# Side-chain substitutions in a minibinder against a polyhydroxyalkanoate synthesis regulator

The target is a bacterial polyhydroxyalkanoate synthesis regulator.

Target sequence: MIKEILKNAAMVGLGIMSLSEEKLKEVIKEMESRGEVSKKEGEEIIKDLLKKIEEERKAVENRMAAALKNSFAKMNIATRGDLVKLEKRVHNLEKKVKELMQERED

Starting binder sequence: DMFEFLKSLTNTRRALIVLGLLIEIRERGTPEGDEEFYQIIVKAIKWLRGKSEESLKEIIEEAIEALEKHPVPDKEFTESQLNVLKMLAEVV

Co-folded model of the target and the binder:
């Protein structure tokens, strides 16, 4: 159960973190090279999507943190020590997702 | 519960998640599926810009079908992505 919650959060986090500026630029440049969008249209798409991503990223992160906190509260058998261990695992998963994003930027 | 989390999101947020997942799926995928995932990525971008003729649900269902036809070599990743995409299609 706890592993499943962390896996699902990691998958959603991966989806959000894969929308880096670099990855979006690669996709849009591919569309430009195929003649599907003009260079001006591509610049507009990148700017528009990055704005949406920044606006929504914090909202999604806040909602996910709240959902995890609520799930931990419903686990009446968990001790404070178990909660600290879970917080560590969540932090390590978030760090791993960020490392994956950094590898792509490099 | 992941289903309740996804149900609490707007369709814009769901579409952003779908777009990010598709980019990751394509990057980890095989050459045989690469073009199909690319085309679905383009549709998701158009949807986010309000220029899609297809609904978000239709785009997600295309992604599911494409991933079932062209699974990523990492089978556990493929199963996890199918589960998330199917939940998204259901809440949309």
């Amino acid at each position: 159960m706890i592993k499943e919650i962390l896996k699902n959060a990691a998958m959603v986090g991966l989806g959000i973190m894969s929308l880096s500026e670099e990855k979006l630029k690669e996709v849009i440049k591919e569309m430009e090279s195929r003649g599907e969008v003009s260079k001006k249209e591509g610049e507009e798409i990148i700017k528009d999507l990055l704005k949406k991503i920044e606006e929504e990223r914090k909202a999604v992160e806040n909602r996910m943190a709240a959902a995890l906190k609520n799930s931990f509260a419903k686990m009446n058998i968990a001790t404070r020590g178990d909660l600290v261990k879970l917080e560590k695992r969540v932090h390590n998963l978030e760090k791993k997702v960020k490392e994956l994003m950094q590898e792509r930027e490099d | 519960d992941m289903f309740e989390f996804l149900k609490s999101l707007t369709n814009t947020r769901r579409a952003l998640i779908v777009l990010g997942l598709l980019i990751e799926i394509r990057e980890r995928g095989t050459p045989e599926g690469d073009e199909e995932f690319y085309q679905i990525i383009v549709k998701a971008i158009k949807w986010l810009r309000g220029k899609s003729e297809e609904s978000l649900k239709e785009i997600i269902e295309e992604a599911i079908e494409a991933l079932e036809k062209h699974p990523v070599p990492d089978k556990e990743f493929t199963e996890s992505q199918l589960n998330v995409l199917k939940m998204l299609a259901e809440v949309v």

All structures and outcomes here are computed, so each comparison reflects a prediction and not a laboratory measurement.

## M2→F + R13→Q

With M2→F + R13→Q, the binder's predicted affinity rises. In helix 1, F2 lies against target N8 and V12, as methionine did. In helix 2, R13 formed a salt bridge with target E56 but stood near the positive target R63. Neutral Q13 hydrogen-bonds to both, which may relieve repulsion, although neither substitution is tested alone. This variant becomes the parent sequence, the basis for further comparison.

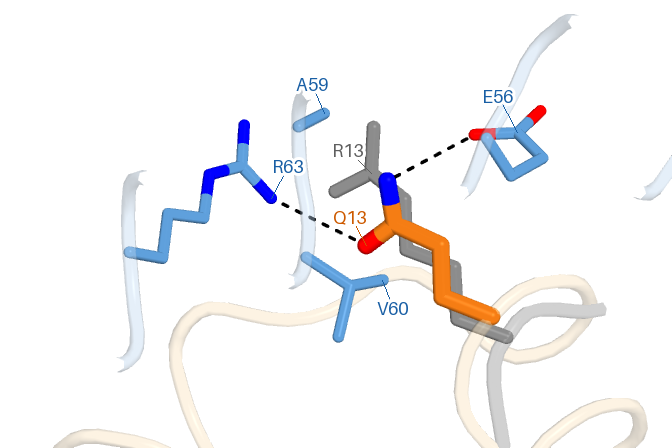
R13→Q beside target E56, V60 and R63, with the old side chain gray, the new one orange and target residues blue. These views use one predicted model apiece and draw its polar contacts as dashes; some don't hold up in repeat predictions, and the text doesn't count them.

## F2→Y + R26→Y

The variant F2→Y + R26→Y ranks worse and is discarded. Y2 keeps target N8 but loses V12, perhaps because its hydroxyl suits that nonpolar spot poorly. In helix 2, Y26 gives up arginine's salt bridge to target E30. Either loss could contribute.

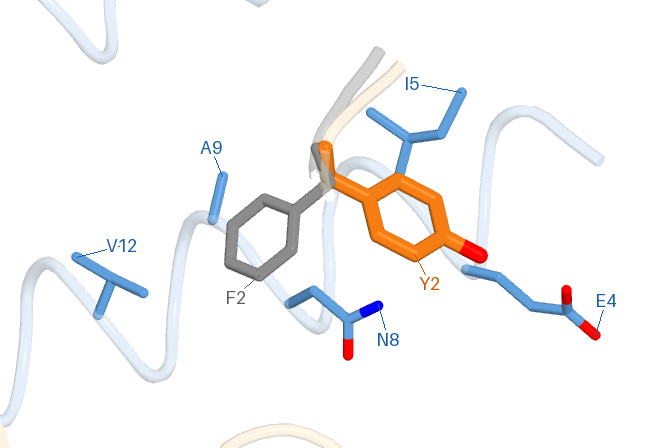
F2→Y beside target N8, A9 and V12.

## L21→V

Predicted affinity falls with L21→V, so leucine stays. In helix 2, L21 rests against target G15, which the shorter valine only grazes. Binder F77 and V84 also lose contact with target L14 and M11, respectively. Glycine leaves a hollow in a helix surface, and filling it seems to require leucine's reach.

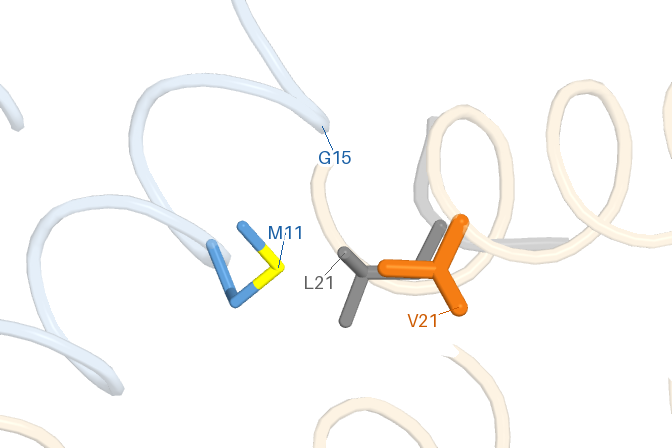
L21→V beside target M11 and G15.

## E24→A + K51→N

Combining E24→A + K51→N gives a variant that ranks better. In helix 2, A24 retains contact with target L14 but surrenders glutamate's hydrogen bond to target S18 and salt bridge to target K23. Loop position 51 has no persistent target partner before or after.

Partly burying a carboxylate may cost more than its bonds repay, and alanine favors helices, but the pair leaves the cause uncertain. Both substitutions enter the parent sequence.

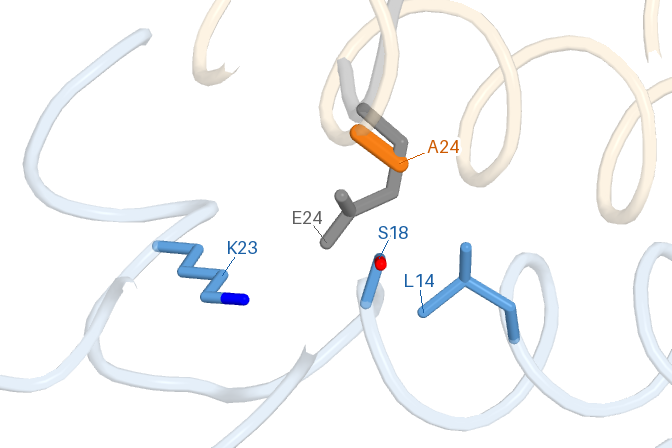
E24→A beside target L14, S18 and K23.

## Q13→T + Q81→E

Q13→T + Q81→E lowers predicted affinity and is dropped. T13 still hydrogen-bonds to target E56 but no longer lies against V60. In helix 5, E81 keeps glutamine's contact with target M11 while placing a charge beside that nonpolar side chain. Lost packing and the new charge are both plausible causes.

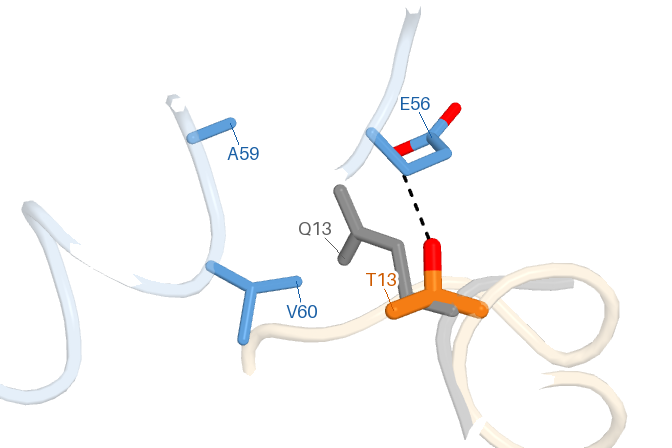
Q13→T beside target E56 and V60.

## I23→L

I23→L leaves the ranking essentially unchanged, and the parent sequence stands. Isoleucine in helix 2 touches target S18, K23 and V27, whereas leucine keeps only S18. Evidently some of this packing can go at little predicted cost.

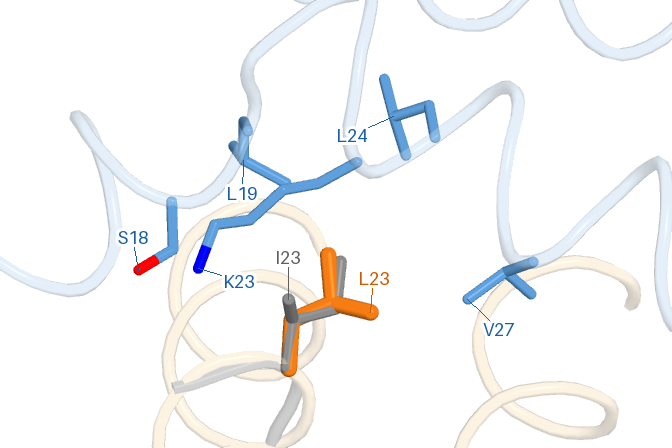
I23→L beside target S18, K23 and V27.

## R49→D

Predicted affinity holds about level with R49→D, which is not adopted. In helix 3, R49 lies against target I45 and forms a salt bridge with target D48. Aspartate loses both and brings like charges together. The contacts do not explain this tolerance, though water may screen the charges.

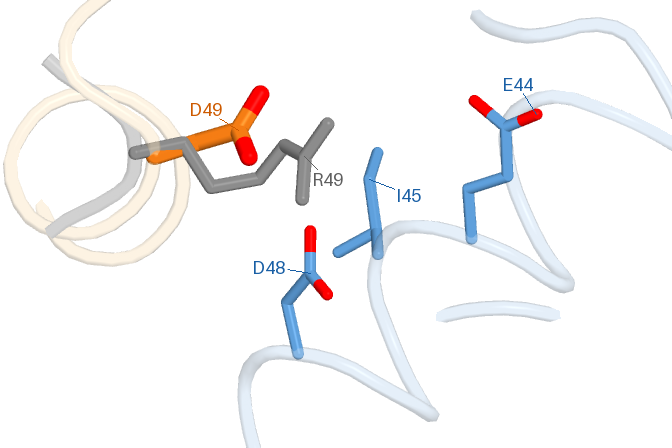
R49→D beside target I45 and D48.

## F2→N + G20→R

The variant F2→N + G20→R ranks far worse and is rejected. N2 loses the ring's contacts with target N8 and V12. In helix 2, G20 only brushes target G15, S18 and L19, while arginine presses against them and hydrogen-bonds to S18.

The binder shifts, and its F5 leaves target R63, M64 and A67. The bulky arginine may be wedging the helices apart, although the loss of F2 could also matter.

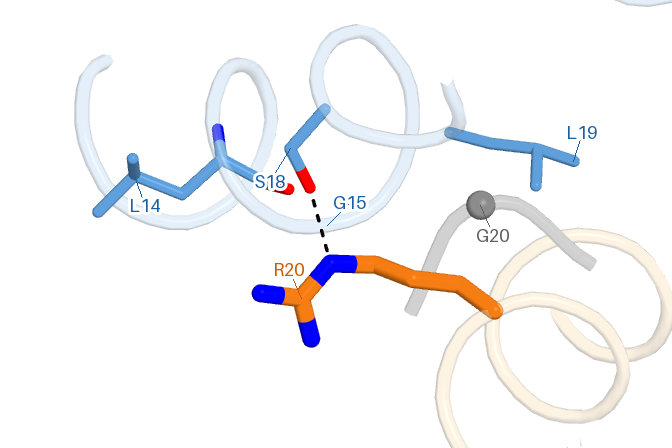
G20→R beside target G15, S18 and L19.

## R28→L + I41→W

With R28→L + I41→W, predicted affinity falls, and neither is kept. In helix 2, L28 loses arginine's contact with target R104, along with the repulsion between them. In helix 3, W41 reaches target V27, which isoleucine scarcely met. These changes look harmless or helpful, so the contacts give no clear explanation.

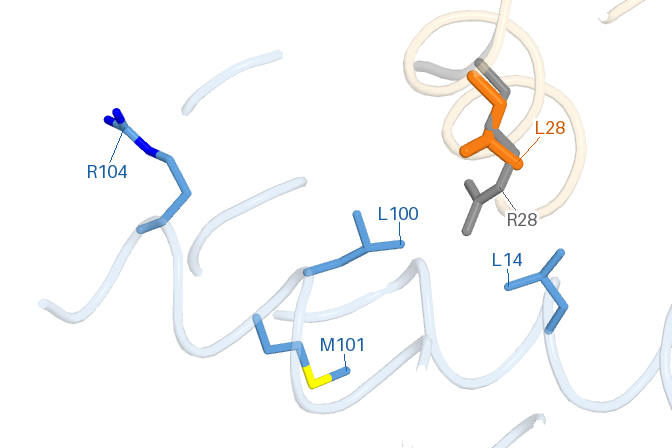
R28→L beside target L14, L100, M101 and R104.

## Y38→M

Y38→M ranks about level with the parent sequence, which retains tyrosine. In helix 3, Y38 spans target E30, M31, R34 and E36, hydrogen-bonding to E36. Methionine touches only E30 and R34, suggesting that the ring and its hydrogen bond are dispensable.

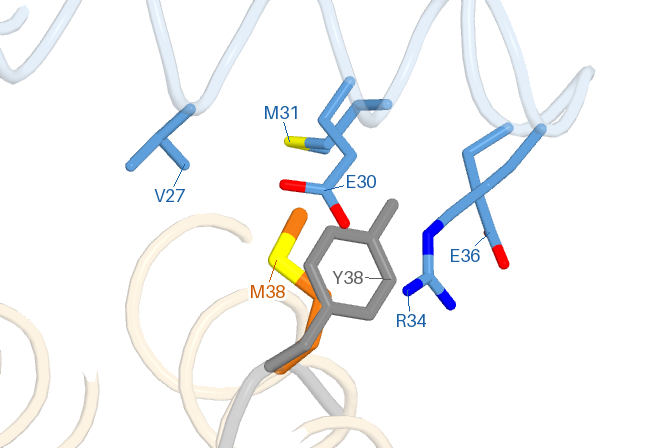
Y38→M beside target E30, M31, R34 and E36.

## Q81→A

Predicted affinity rises with Q81→A. Both side chains touch target M11, but with alanine in helix 5, that methionine gains contact with binder L21 and loses binder S80. Removing the polar amide plausibly lets M11 settle into more hydrophobic surroundings. The gain belongs to this single substitution, which joins the parent sequence.

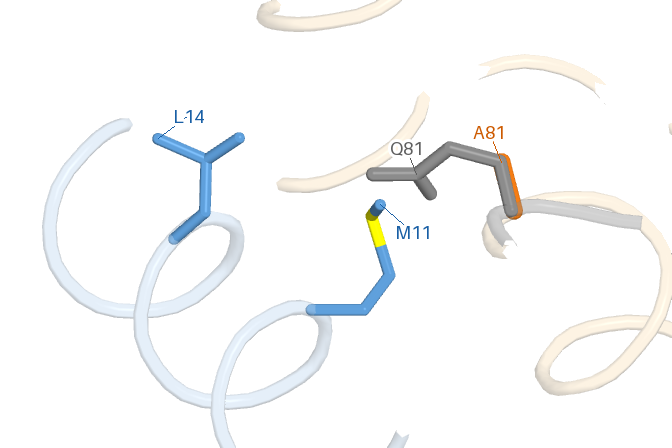
Q81→A beside target M11 and L14.

## F2→L + I23→M

F2→L + I23→M ranks worse and is set aside. L2 keeps target N8 and V12 but loses A9, and binder N83 loses its hydrogen bond to N8. M23 trades target S18 and V27 for L24 while keeping K23. Since position 23 has tolerated lost contacts, the missing ring at position 2 is a reasonable but unproven suspect.

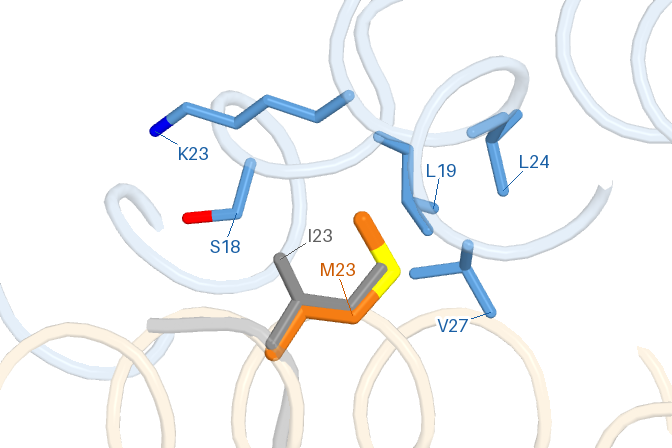
I23→M beside target S18, K23, L24 and V27.

## I23→L + N83→S

Little changes in predicted affinity with I23→L + N83→S, so the parent sequence stays. L23 touches target S18 and V27 but loses K23. In helix 5, the shorter S83 cannot maintain asparagine's hydrogen bond to target N8, which therefore appears to contribute little.

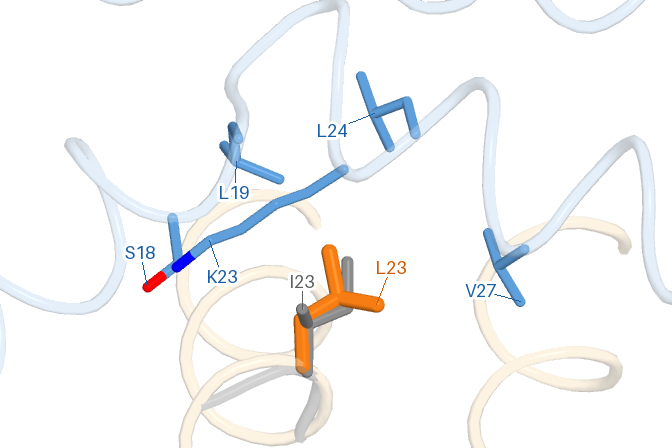
I23→L beside target S18, K23 and V27.

## I23→P + R49→A

Predicted affinity falls steeply with I23→P + R49→A, and the variant is discarded. P23 keeps only target K23, and neighboring binder A24 loses target L14. A49 gives up target I45 and the salt bridge to D48.

Because R49→D was tolerated, proline is the likelier cause. It lacks the backbone NH needed for helical hydrogen bonding and may distort helix 2.

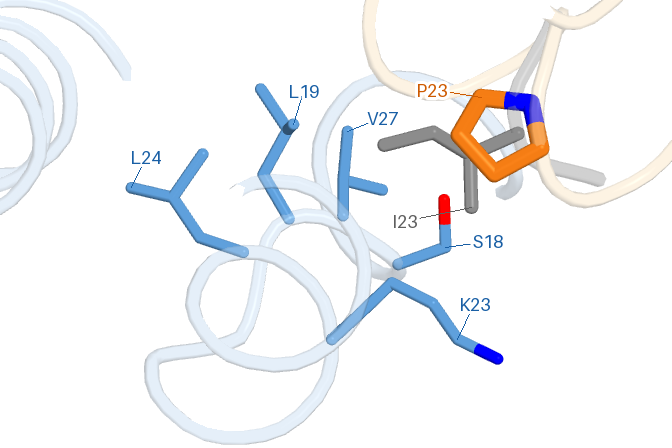
I23→P beside target S18, K23 and V27.

## G20→A

G20→A ranks far worse, so glycine remains. The added methyl group meets target G15 and L19, but binder L16 loses target L19, and binder F2 and F5 lose target A9 and V12, respectively.

The helices apparently approach too closely here to admit even alanine. This single substitution also supports crowding as the explanation for the earlier G20→R variant.

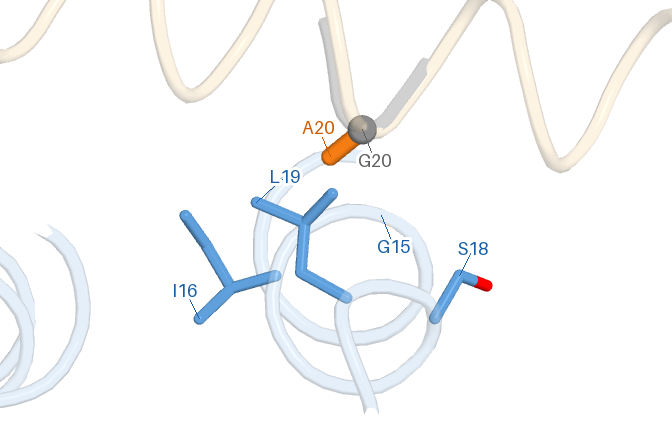
G20→A beside target G15, S18 and L19.

## D1→S + I23→L

The ranking is much the same with D1→S + I23→L, and neither is carried forward. At the binder's N terminus, S1 loses aspartate's glancing contact with target S71. L23 keeps target S18 while losing K23 and V27, again with little apparent consequence.

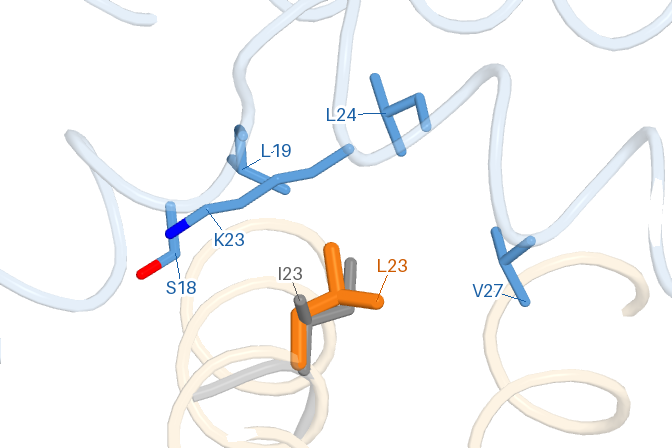
I23→L beside target S18, K23 and V27.

## Q39→E

Q39→E has no clear effect on predicted affinity and is not retained. In helix 3, glutamine only skims target R34 and E36, and glutamate engages neither consistently. A nearby arginine does not guarantee a salt bridge.

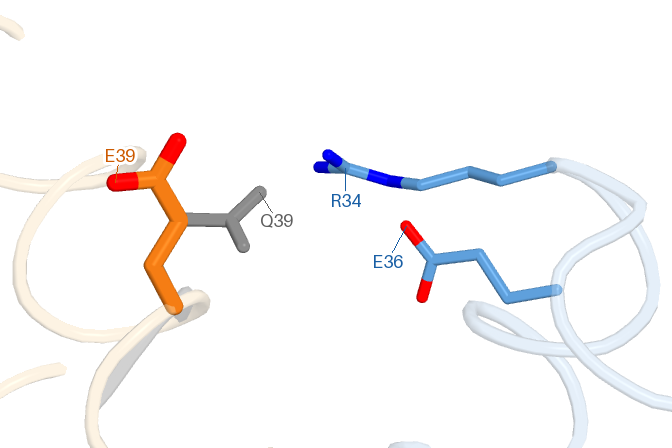
Q39→E beside target R34 and E36.

## R26→K + E76→A

R26→K + E76→A ranks on a par with the parent sequence, which is kept. K26 loses the salt bridge to target E30 but also avoids the like charge of target R34, so the effects may offset. Position 76 in helix 5 has no lasting target contact with either side chain. This result points toward F2→Y as the costlier part of F2→Y + R26→Y, without isolating it.

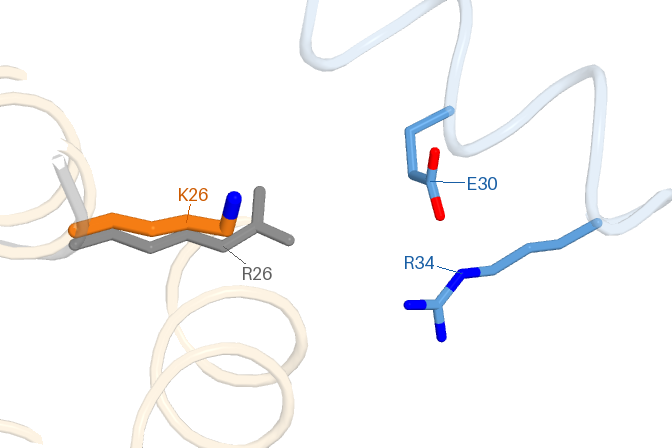
R26→K beside target E30 and R34.

## F2→N + L16→N

Predicted affinity falls with F2→N + L16→N, and the variant is rejected. N2 hydrogen-bonds to the backbone of target I5 and keeps N8, but loses A9 and V12. In helix 2, L16 nestles among target L19, K52, I53 and E56, whereas N16 keeps only L19. Both substitutions replace hydrophobic bulk with a small amide, and the new hydrogen bond apparently cannot compensate.

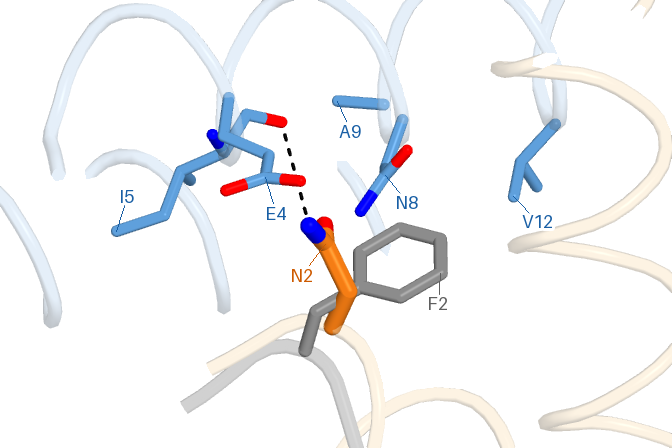
F2→N beside target I5, N8, A9 and V12.

## The resulting design

The best design carries M2→F + R13→Q + E24→A + K51→N + Q81→A. It ranks far better than the starting binder, and its interface is predicted with confidence.

Final binder sequence: DFFEFLKSLTNTQRALIVLGLLIAIRERGTPEGDEEFYQIIVKAIKWLRGNSEESLKEIIEEAIEALEKHPVPDKEFTESALNVLKMLAEVV

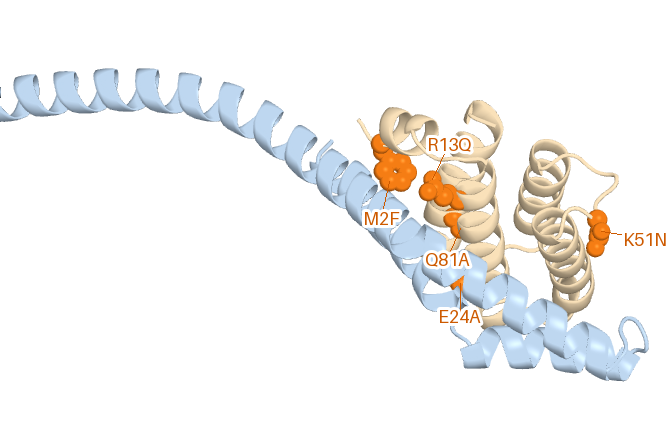
The final complex, with the target pale blue, the binder pale orange and side chains that differ from the start as orange spheres.

## What this target wants from a binder

The predictions favor a close, largely nonpolar fit along the target helix bearing M11, V12, L14, G15 and L19. The clearest evidence comes from single substitutions: binder position 20 needs glycine, position 21 prefers leucine to valine, and position 81 prefers alanine to glutamine beside target M11.

Paired substitutions give more tentative support to phenylalanine at binder position 2 against target N8, A9 and V12, leucine at 16 near target L19 and I53, alanine at 24 beside target L14, and neutral glutamine at 13 by target E56 and V60. Binder F5 and F77 add aromatic packing in the model but remain untested.

The polar contacts of binder R26, Y38, R49 and N83 appear replaceable, and position 23 accepts isoleucine or leucine. The predictions argue against added bulk at position 20 and, less directly, against proline within helix 2 or polar replacements for the hydrophobic residues at 2 and 16.